# Shaping a minibinder for an Amycolatopsis ATPase

How does a small protein cover a greasy surface that has charged groups all around it? That is the problem at this largely helical site on an ATPase from Amycolatopsis. Nonpolar side chains benefit from leaving water, while charged ones pay for burial unless they find a partner.

The target, possibly one domain of the full protein: MFERFTGDARAAVVEAQRDALAHNSPEIAPLQVLTALLRVPDSGARRVLHRLGVPAEEIVAEAERVRRRGGISLAEAEALGEFGIDVDEIVDRIERAHGPNALDAARARPGRRGRVPLTGDAKKTLELSLKELVRAGGKRLGSEHILLALAVLRGPASDVLARFGLDAPRLRQAVS

The starting binder, 75 residues long: MSKKLLENMSKEEIEEFGRKIAKSLMKRRKTTSPESQANFIKFIKIIPEFEGKDGELFFKSFLEEYEKLEKEANQ

Here is the predicted structure of the unmutated complex.
Amino acid sequence: MFERFTGDARAAVVEAQRDALAHNSPEIAPLQVLTALLRVPDSGARRVLHRLGVPAEEIVAEAERVRRRGGISLAEAEALGEFGIDVDEIVDRIERAHGPNALDAARARPGRRGRVPLTGDAKKTLELSLKELVRAGGKRLGSEHILLALAVLRGPASDVLARFGLDAPRLRQAVS
Amino acid sequence: MSKKLLENMSKEEIEEFGRKIAKSLMKRRKTTSPESQANFIKFIKIIPEFEGKDGELFFKSFLEEYEKLEKEANQ
Repeated sequence: MFERFTGDARAAVVEAQRDALAHNSPEIAPLQVLTALLRVPDSGARRVLHRLGVPAEEIVAEAERVRRRGGISLAEAEALGEFGIDVDEIVDRIERAHGPNALDAARARPGRRGRVPLTGDAKKTLELSLKELVRAGGKRLGSEHILLALAVLRGPASDVLARFGLDAPRLRQAVS
Repeated sequence: MSKKLLENMSKEEIEEFGRKIAKSLMKRRKTTSPESQANFIKFIKIIPEFEGKDGELFFKSFLEEYEKLEKEANQ
């Protein structure tokens, strides 16, 4: 079904499915696409990050922290902390009461499907990546175009990327 | 966060607290996505300290201020 995808872009989709099944996730959101994308070795996305001097493993670690917090970014946690609300303590309390990763989408019961669906925003991410491929004049969708699209579509994934100085203009320049 | 935070506040203090959180979030980021806002709302709703009508007052004041600030940022 992904005839226009390179091998590393296809591998990212496969990894996102593997991760979602392993966590009993009901759906794949852009944040999970980001982590899956960066777990594919020797990918276009990882080469872009290497050229920009940004360690992919640190981005994955931050994305995993946000996932554990139910999508609450570091900036949101800091804002709440400014007023005495300790997000990490709240997460710990919830996990003690309801089990590990209770705030992650993985706690929701997946349907009886054999394949985990993309959220609307994850679908939009793929649509945007195709637009970026066309803009760049390329033939096939690589993981670098998906990475760029994750920075374009505002949400938890773009918030993570922004913490590492990875905005759409910077990534677009590096992809071209 | 200490338990019972909202119980020690007047209605006016709760409203101002909601507005202060909204301002702090907007300051730390330019705008929010619908997904990020939904995640934040979901998170706040599960905090026991924000249950009940005092939590609803906080939430209303936060959302009104955040929407106002987001609209201004998109001008």

Every structure and outcome here is a computational prediction, and none comes from an assay. Each candidate is made from, and compared with, the incumbent, the best design so far. Mutations are always in the binder.

## 1. N39S+F43R

Q: What happens when N39S+F43R shortens an asparagine and replaces an aromatic ring with a positive charge in the binder's second helix?

A: The candidate is predicted to bind worse, so the starting design stays. Binder F43 lies among the target's I72, V87, I90, V91 and L103. In a shifted pose, R43 instead forms a salt bridge with target E76 and a hydrogen bond to the G71 backbone. Binder position 39 gives up target G71 and only grazes D121. The new polar bonds probably fail to repay the lost nonpolar burial, though either mutation could contribute.

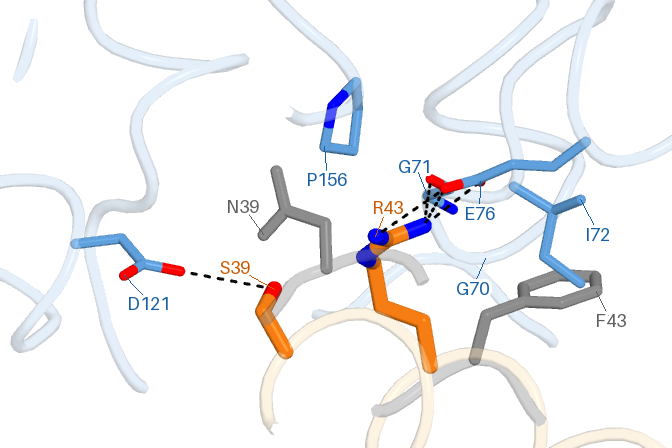
F43R and N39S, with the old binder laid onto the new pose, old side chains in gray, new ones in orange, and target G70, G71, I72, E76, D121 and P156 in blue. In every panel, a dashed line is a polar contact in that particular model; the text counts only contacts that most of the models share.

## 2. S24N+F50L

Q: How does S24N+F50L fare, with an amide in the first helix and a leucine in the second?

A: It is predicted to boost binding and becomes the incumbent. The pose shifts: where binder F50 lay against target I85, L50 meets I90, R93 and I94 and makes a backbone hydrogen bond to R93. Binder N24 stays on target F83 but lacks serine's hydrogen bond to E82. A better seat for the second helix is a plausible cause, but the credit belongs to the pair.

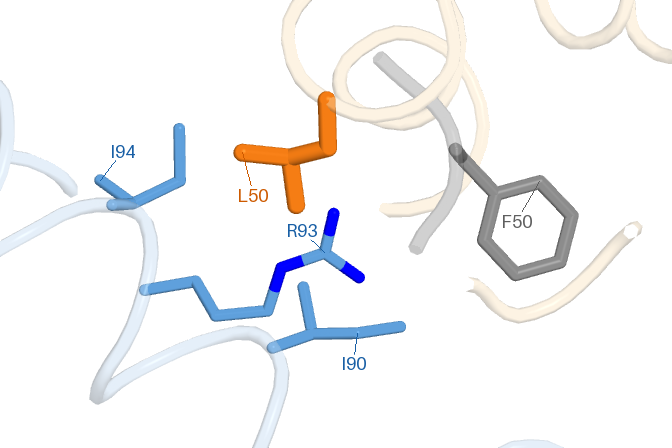
F50L beside target I90, R93 and I94, with the old binder laid onto the new pose.

## 3. F40H+F43H

Q: Can histidine stand in for phenylalanine, as in F40H+F43H?

A: The predicted loss is large, and the incumbent stands. Both binder phenylalanines touch target I72 and L80, and F43 also reaches V87, I90 and L103. With the histidines, the binder cannot be placed reliably. Histidine keeps a flat ring but adds nitrogens that need hydrogen-bond partners, which this greasy patch is probably ill equipped to supply.

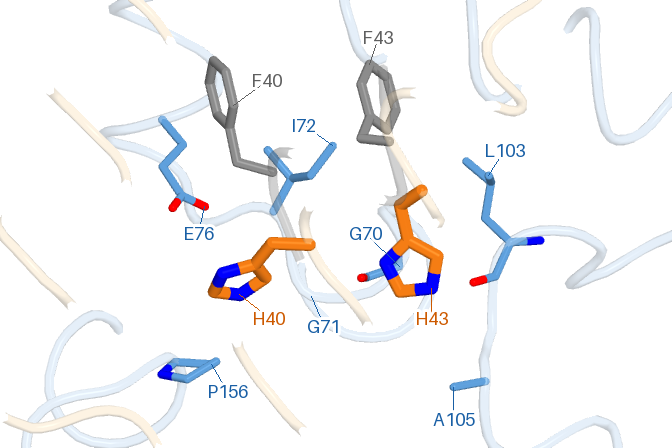
F43H and F40H with target G70, G71, I72, E76, L103, A105 and P156.

## 4. P48G

Q: What comes of P48G, which trades a rigid residue for a flexible one in the second helix?

A: A predicted gain, and G48 is carried forward. Neither residue keeps a steady hold on the target, so the effect looks indirect. Binder F40, F43 and I47 pick up target E76, V91 and I85, respectively, while other contacts fade, including binder K20 with target F83. Removing proline may let the helix settle more comfortably.

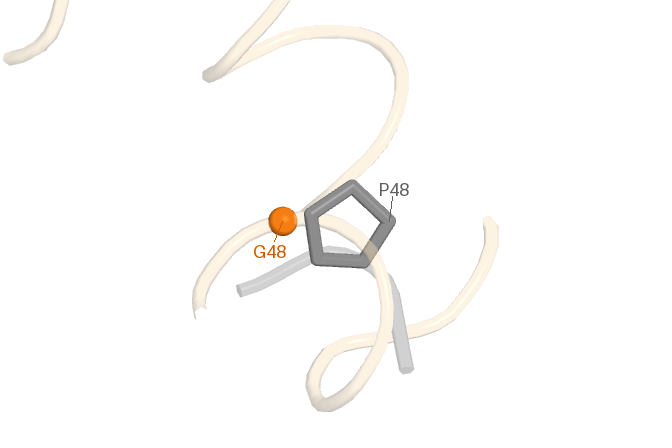
P48G, with no target residue close enough to be drawn.

## 5. E35I+I47V

Q: Suppose E35I+I47V removes a charge and trims an isoleucine, both in the second helix. What follows?

A: The predicted effect is negative, and neither mutation is kept. Binder E35 rests on target P156, close to the like charge of D121. I35 removes that repulsion but makes only glancing contact with either. Binder V47 retains target I90 and loses I85, while binder F43 loses target V91. Looser packing may explain the result, with the blame unresolved between the mutations.

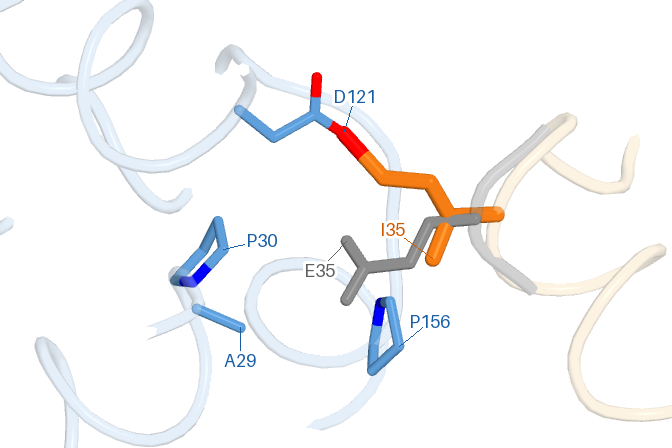
E35I with target A29, P30, D121 and P156.

## 6. I21V

Q: Does I21V, which removes a single carbon from the first helix, make a difference?

A: It is predicted to weaken binding and is set aside. Binder I21 leans on target F83, whereas valine only skims L80, F83 and I85. Binder F43 also loses target L103. The side chain remains nonpolar and branched, so reach seems to be what is missing.

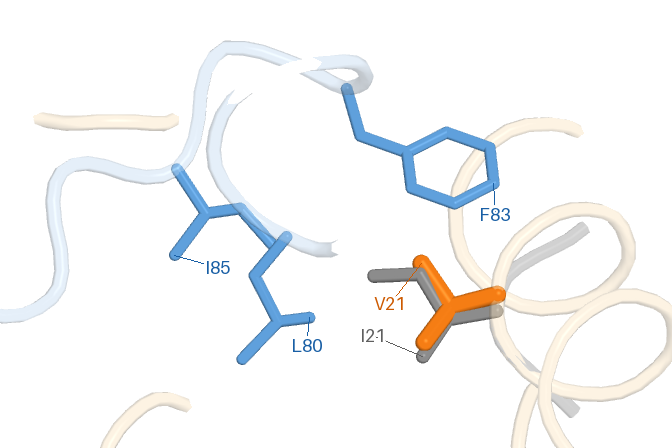
I21V with target L80, F83 and I85.

## 7. L5K+E51K

Q: What about L5K+E51K, which puts lysines in the opening loop and the second helix?

A: This candidate is predicted to bind far worse, leaving the incumbent in place. Binder L5 covers target I85, while K5 merely brushes G84. Binder E51 forms a salt bridge with target R93, while K51 sets positive against positive. Both changes look chemically costly, and their shares cannot be separated.

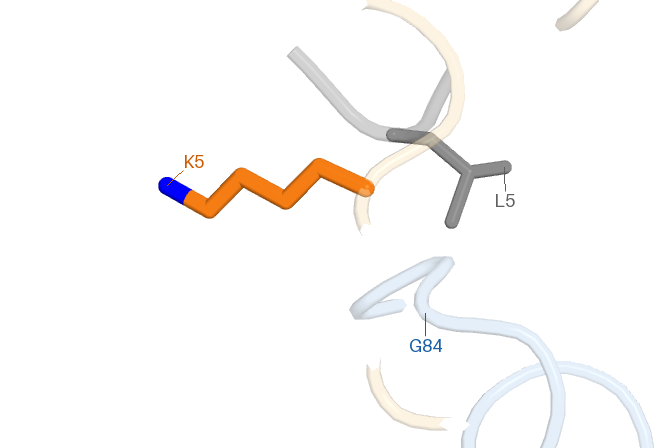
L5K near target G84, with the old binder laid onto the new pose.

## 8. T31E+F40M

Q: How does the design respond to T31E+F40M, an acid at the end of the first helix and a methionine in the second?

A: The pair is predicted to strengthen binding and gives the new incumbent. Binder M40 touches the same target residues as F40 did: I72, E76 and L80. Binder E31 lacks threonine's backbone hydrogen bond to target R154 and hardly meets that residue, while binder K20 regains target F83. Flexible methionine may fit more snugly, or glutamate may feel the arginine's charge at a distance. The contacts do not settle it.

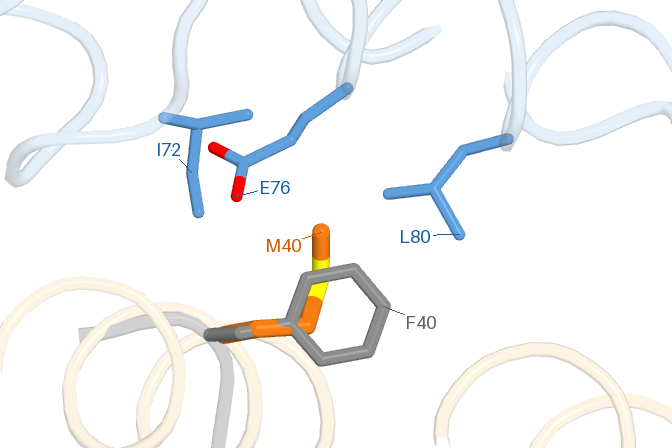
F40M with target I72, E76 and L80.

## 9. E31Q+L50I

Q: What if E31Q+L50I neutralizes that acid and moves the branch point of the leucine?

A: Predicted binding is about the same, so the incumbent remains. Binder Q31, like E31, is only marginally in touch with target R154. Binder I50 still lies against target R93 and I94, though without the backbone hydrogen bond to R93. Unless opposing effects cancel, neither the charge nor that bond appears decisive.

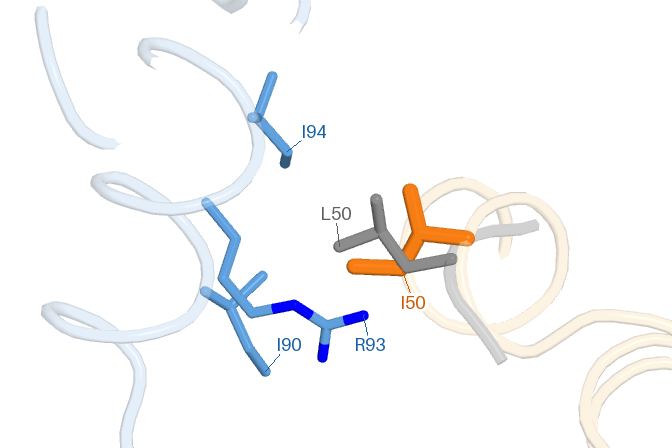
L50I with target I90, R93 and I94.

## 10. E35G

Q: Where does E35G lead, removing a side chain from the second helix altogether?

A: To a large predicted loss, and E35 stays. The repulsion from target D121 goes, but so does the contact with P156, and glycine finds no lasting partner. Binder S36 and N39 gain hydrogen bonds to the target, while binder L50 leaves target R93 and binder K20 leaves target F83. Glutamate's carbon stem may provide useful packing, and glycine may also loosen the helix here.

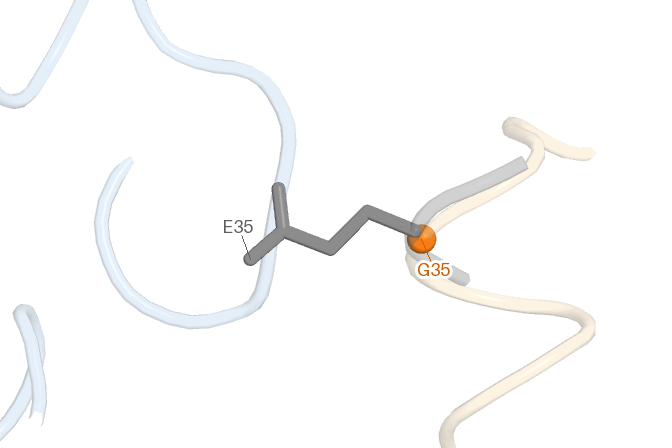
E35G, with the old binder laid onto the new pose and no target residue close enough to be drawn.

## 11. L50V

Q: How does L50V, a smaller aliphatic side chain, compare?

A: Predicted binding is essentially unchanged, and L50 is retained. Valine preserves both the contact with target R93 and I94 and the backbone hydrogen bond to R93. Unlike binder position 21, this position seems within reach of its partners even with a short side chain.

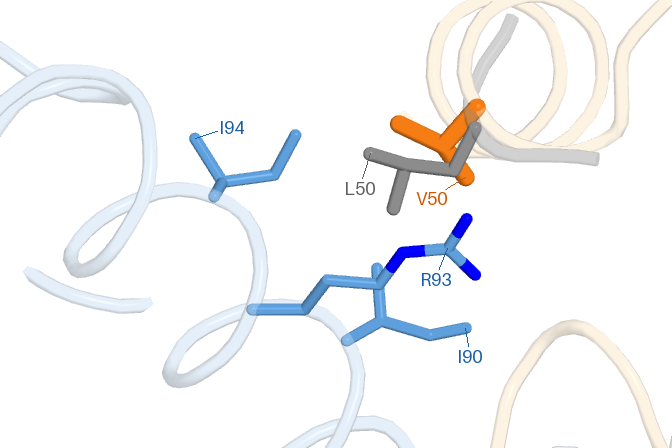
L50V with target I90, R93 and I94.

## 12. M40R

Q: Arginine, like methionine, is long and flexible. What does M40R do?

A: It is predicted to diminish binding sharply and is dropped. Binder M40 lies against target I72, E76 and L80, but with arginine no dependable arrangement of the complex emerges. Although E76 offers an opposite charge, the likely obstacle is stripping water from arginine beside I72 and L80.

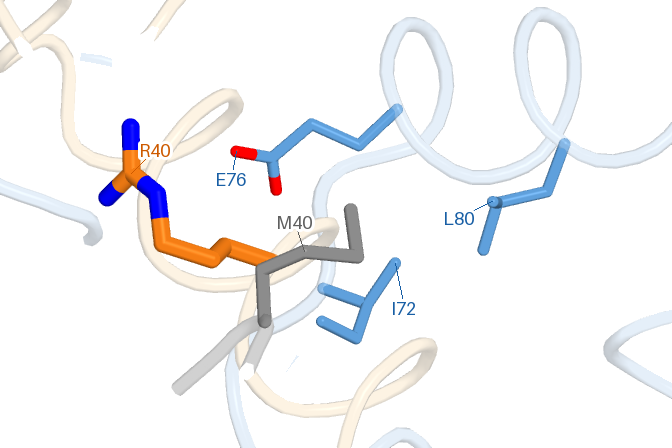
M40R with target I72, E76 and L80, the variant laid onto the earlier design's pose.

## 13. L5F+F43Q

Q: What results when L5F+F43Q adds a ring to the opening loop and replaces one in the second helix with an amide?

A: The predicted effect is strongly negative, so the incumbent holds. Binder L5 sits on target I85, and binder F43 nestles among target I72, L80, V87, I90, V91 and L103. The candidate's placement is too uncertain to read new contacts from. Polar glutamine in that cluster is the natural suspect, in line with arginine and histidine, though each came with a second mutation.

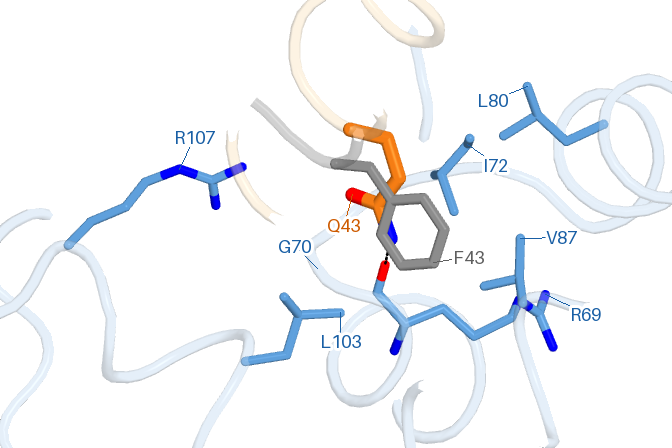
F43Q with target R69, G70, I72, L80, V87, L103 and R107.

## 14. S33T

Q: What is the effect of S33T, an extra methyl group in the loop between the helices?

A: The candidate is predicted to bind worse, and serine stays. Binder S33 touches target R154, whereas T33 lies against target D121 and hydrogen-bonds to it. Binder E35 gains hydrogen bonds to target T119 and the backbone of G120 and D121, but comes off P156. Such bonds compete with water, and may be worth less than the packing they displace.

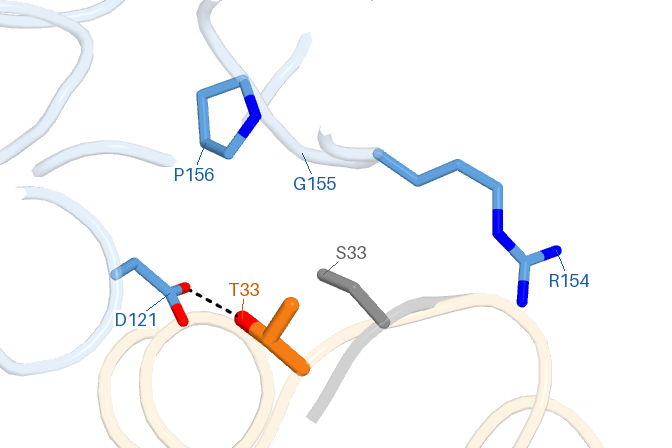
S33T with target D121, R154, G155 and P156.

## 15. I21Y+S33M

Q: How do the larger side chains of I21Y+S33M fare in the first helix and that loop?

A: They are predicted to weaken binding greatly, and neither is adopted. Binder Y21 extends from target F83 to L80 and I85, hydrogen-bonding to the backbone there. Binder M33 keeps target R154 and adds D121 and L153. Elsewhere, binder E35 loses target P156, binder F43 loses target V91, and binder L50 loses its bond to target R93. The added bulk may win local contacts by unseating the second helix.

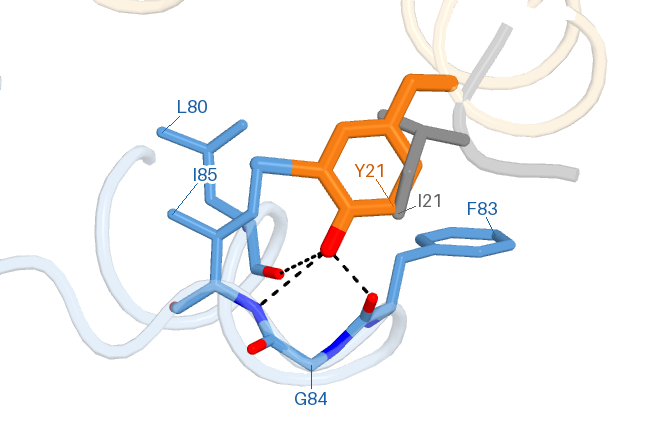
I21Y with target L80, F83, G84 and I85.

## The resulting design

The best design is candidate 8, which carries S24N+T31E+F40M+P48G+F50L and is predicted to bind far better than the start.

Its sequence: MSKKLLENMSKEEIEEFGRKIAKNLMKRRKETSPESQANMIKFIKIIGELEGKDGELFFKSFLEEYEKLEKEANQ

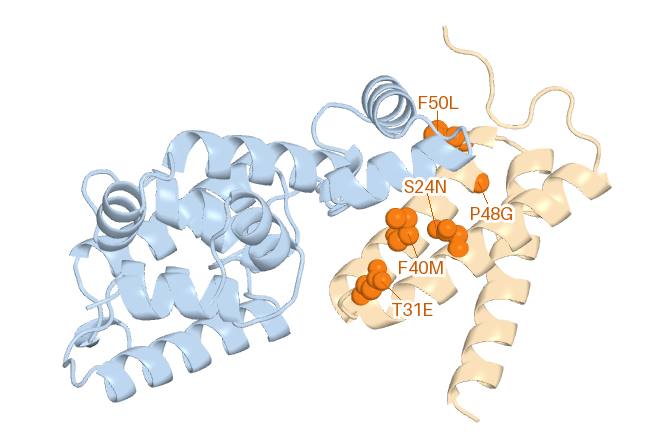
The whole final complex, with the target in pale blue, the binder in pale orange and the side chains that differ from the start as orange spheres.

## What this target wants from a binder

The predictions favor a nonpolar face on the binder's second helix. F43 occupies the target's cluster of I72, L80, V87, I90, V91 and L103, with binder M40 alongside on target I72 and L80. Binder I46 and I47 extend the face over target I94, I85 and I90. At binder position 50, leucine, valine and apparently isoleucine serve about equally, and at position 48 glycine is preferred to proline.

Around target F83 and I85, the favored design uses binder L5, F17, K20, I21 and N24. Isoleucine seems the best-sized of the residues tried at position 21, although tyrosine is only seen in a pair. At the edges, the predictions favor keeping binder S33 by target R154, binder E35 on target P156 despite the nearby D121, and binder E51 opposite target R93.

They argue against polar or charged side chains at binder positions 40 and 43, glycine at 35, larger residues at 33, and the pair of lysines at 5 and 51. Above all, they favor preserving the existing packing over trading it for new hydrogen bonds.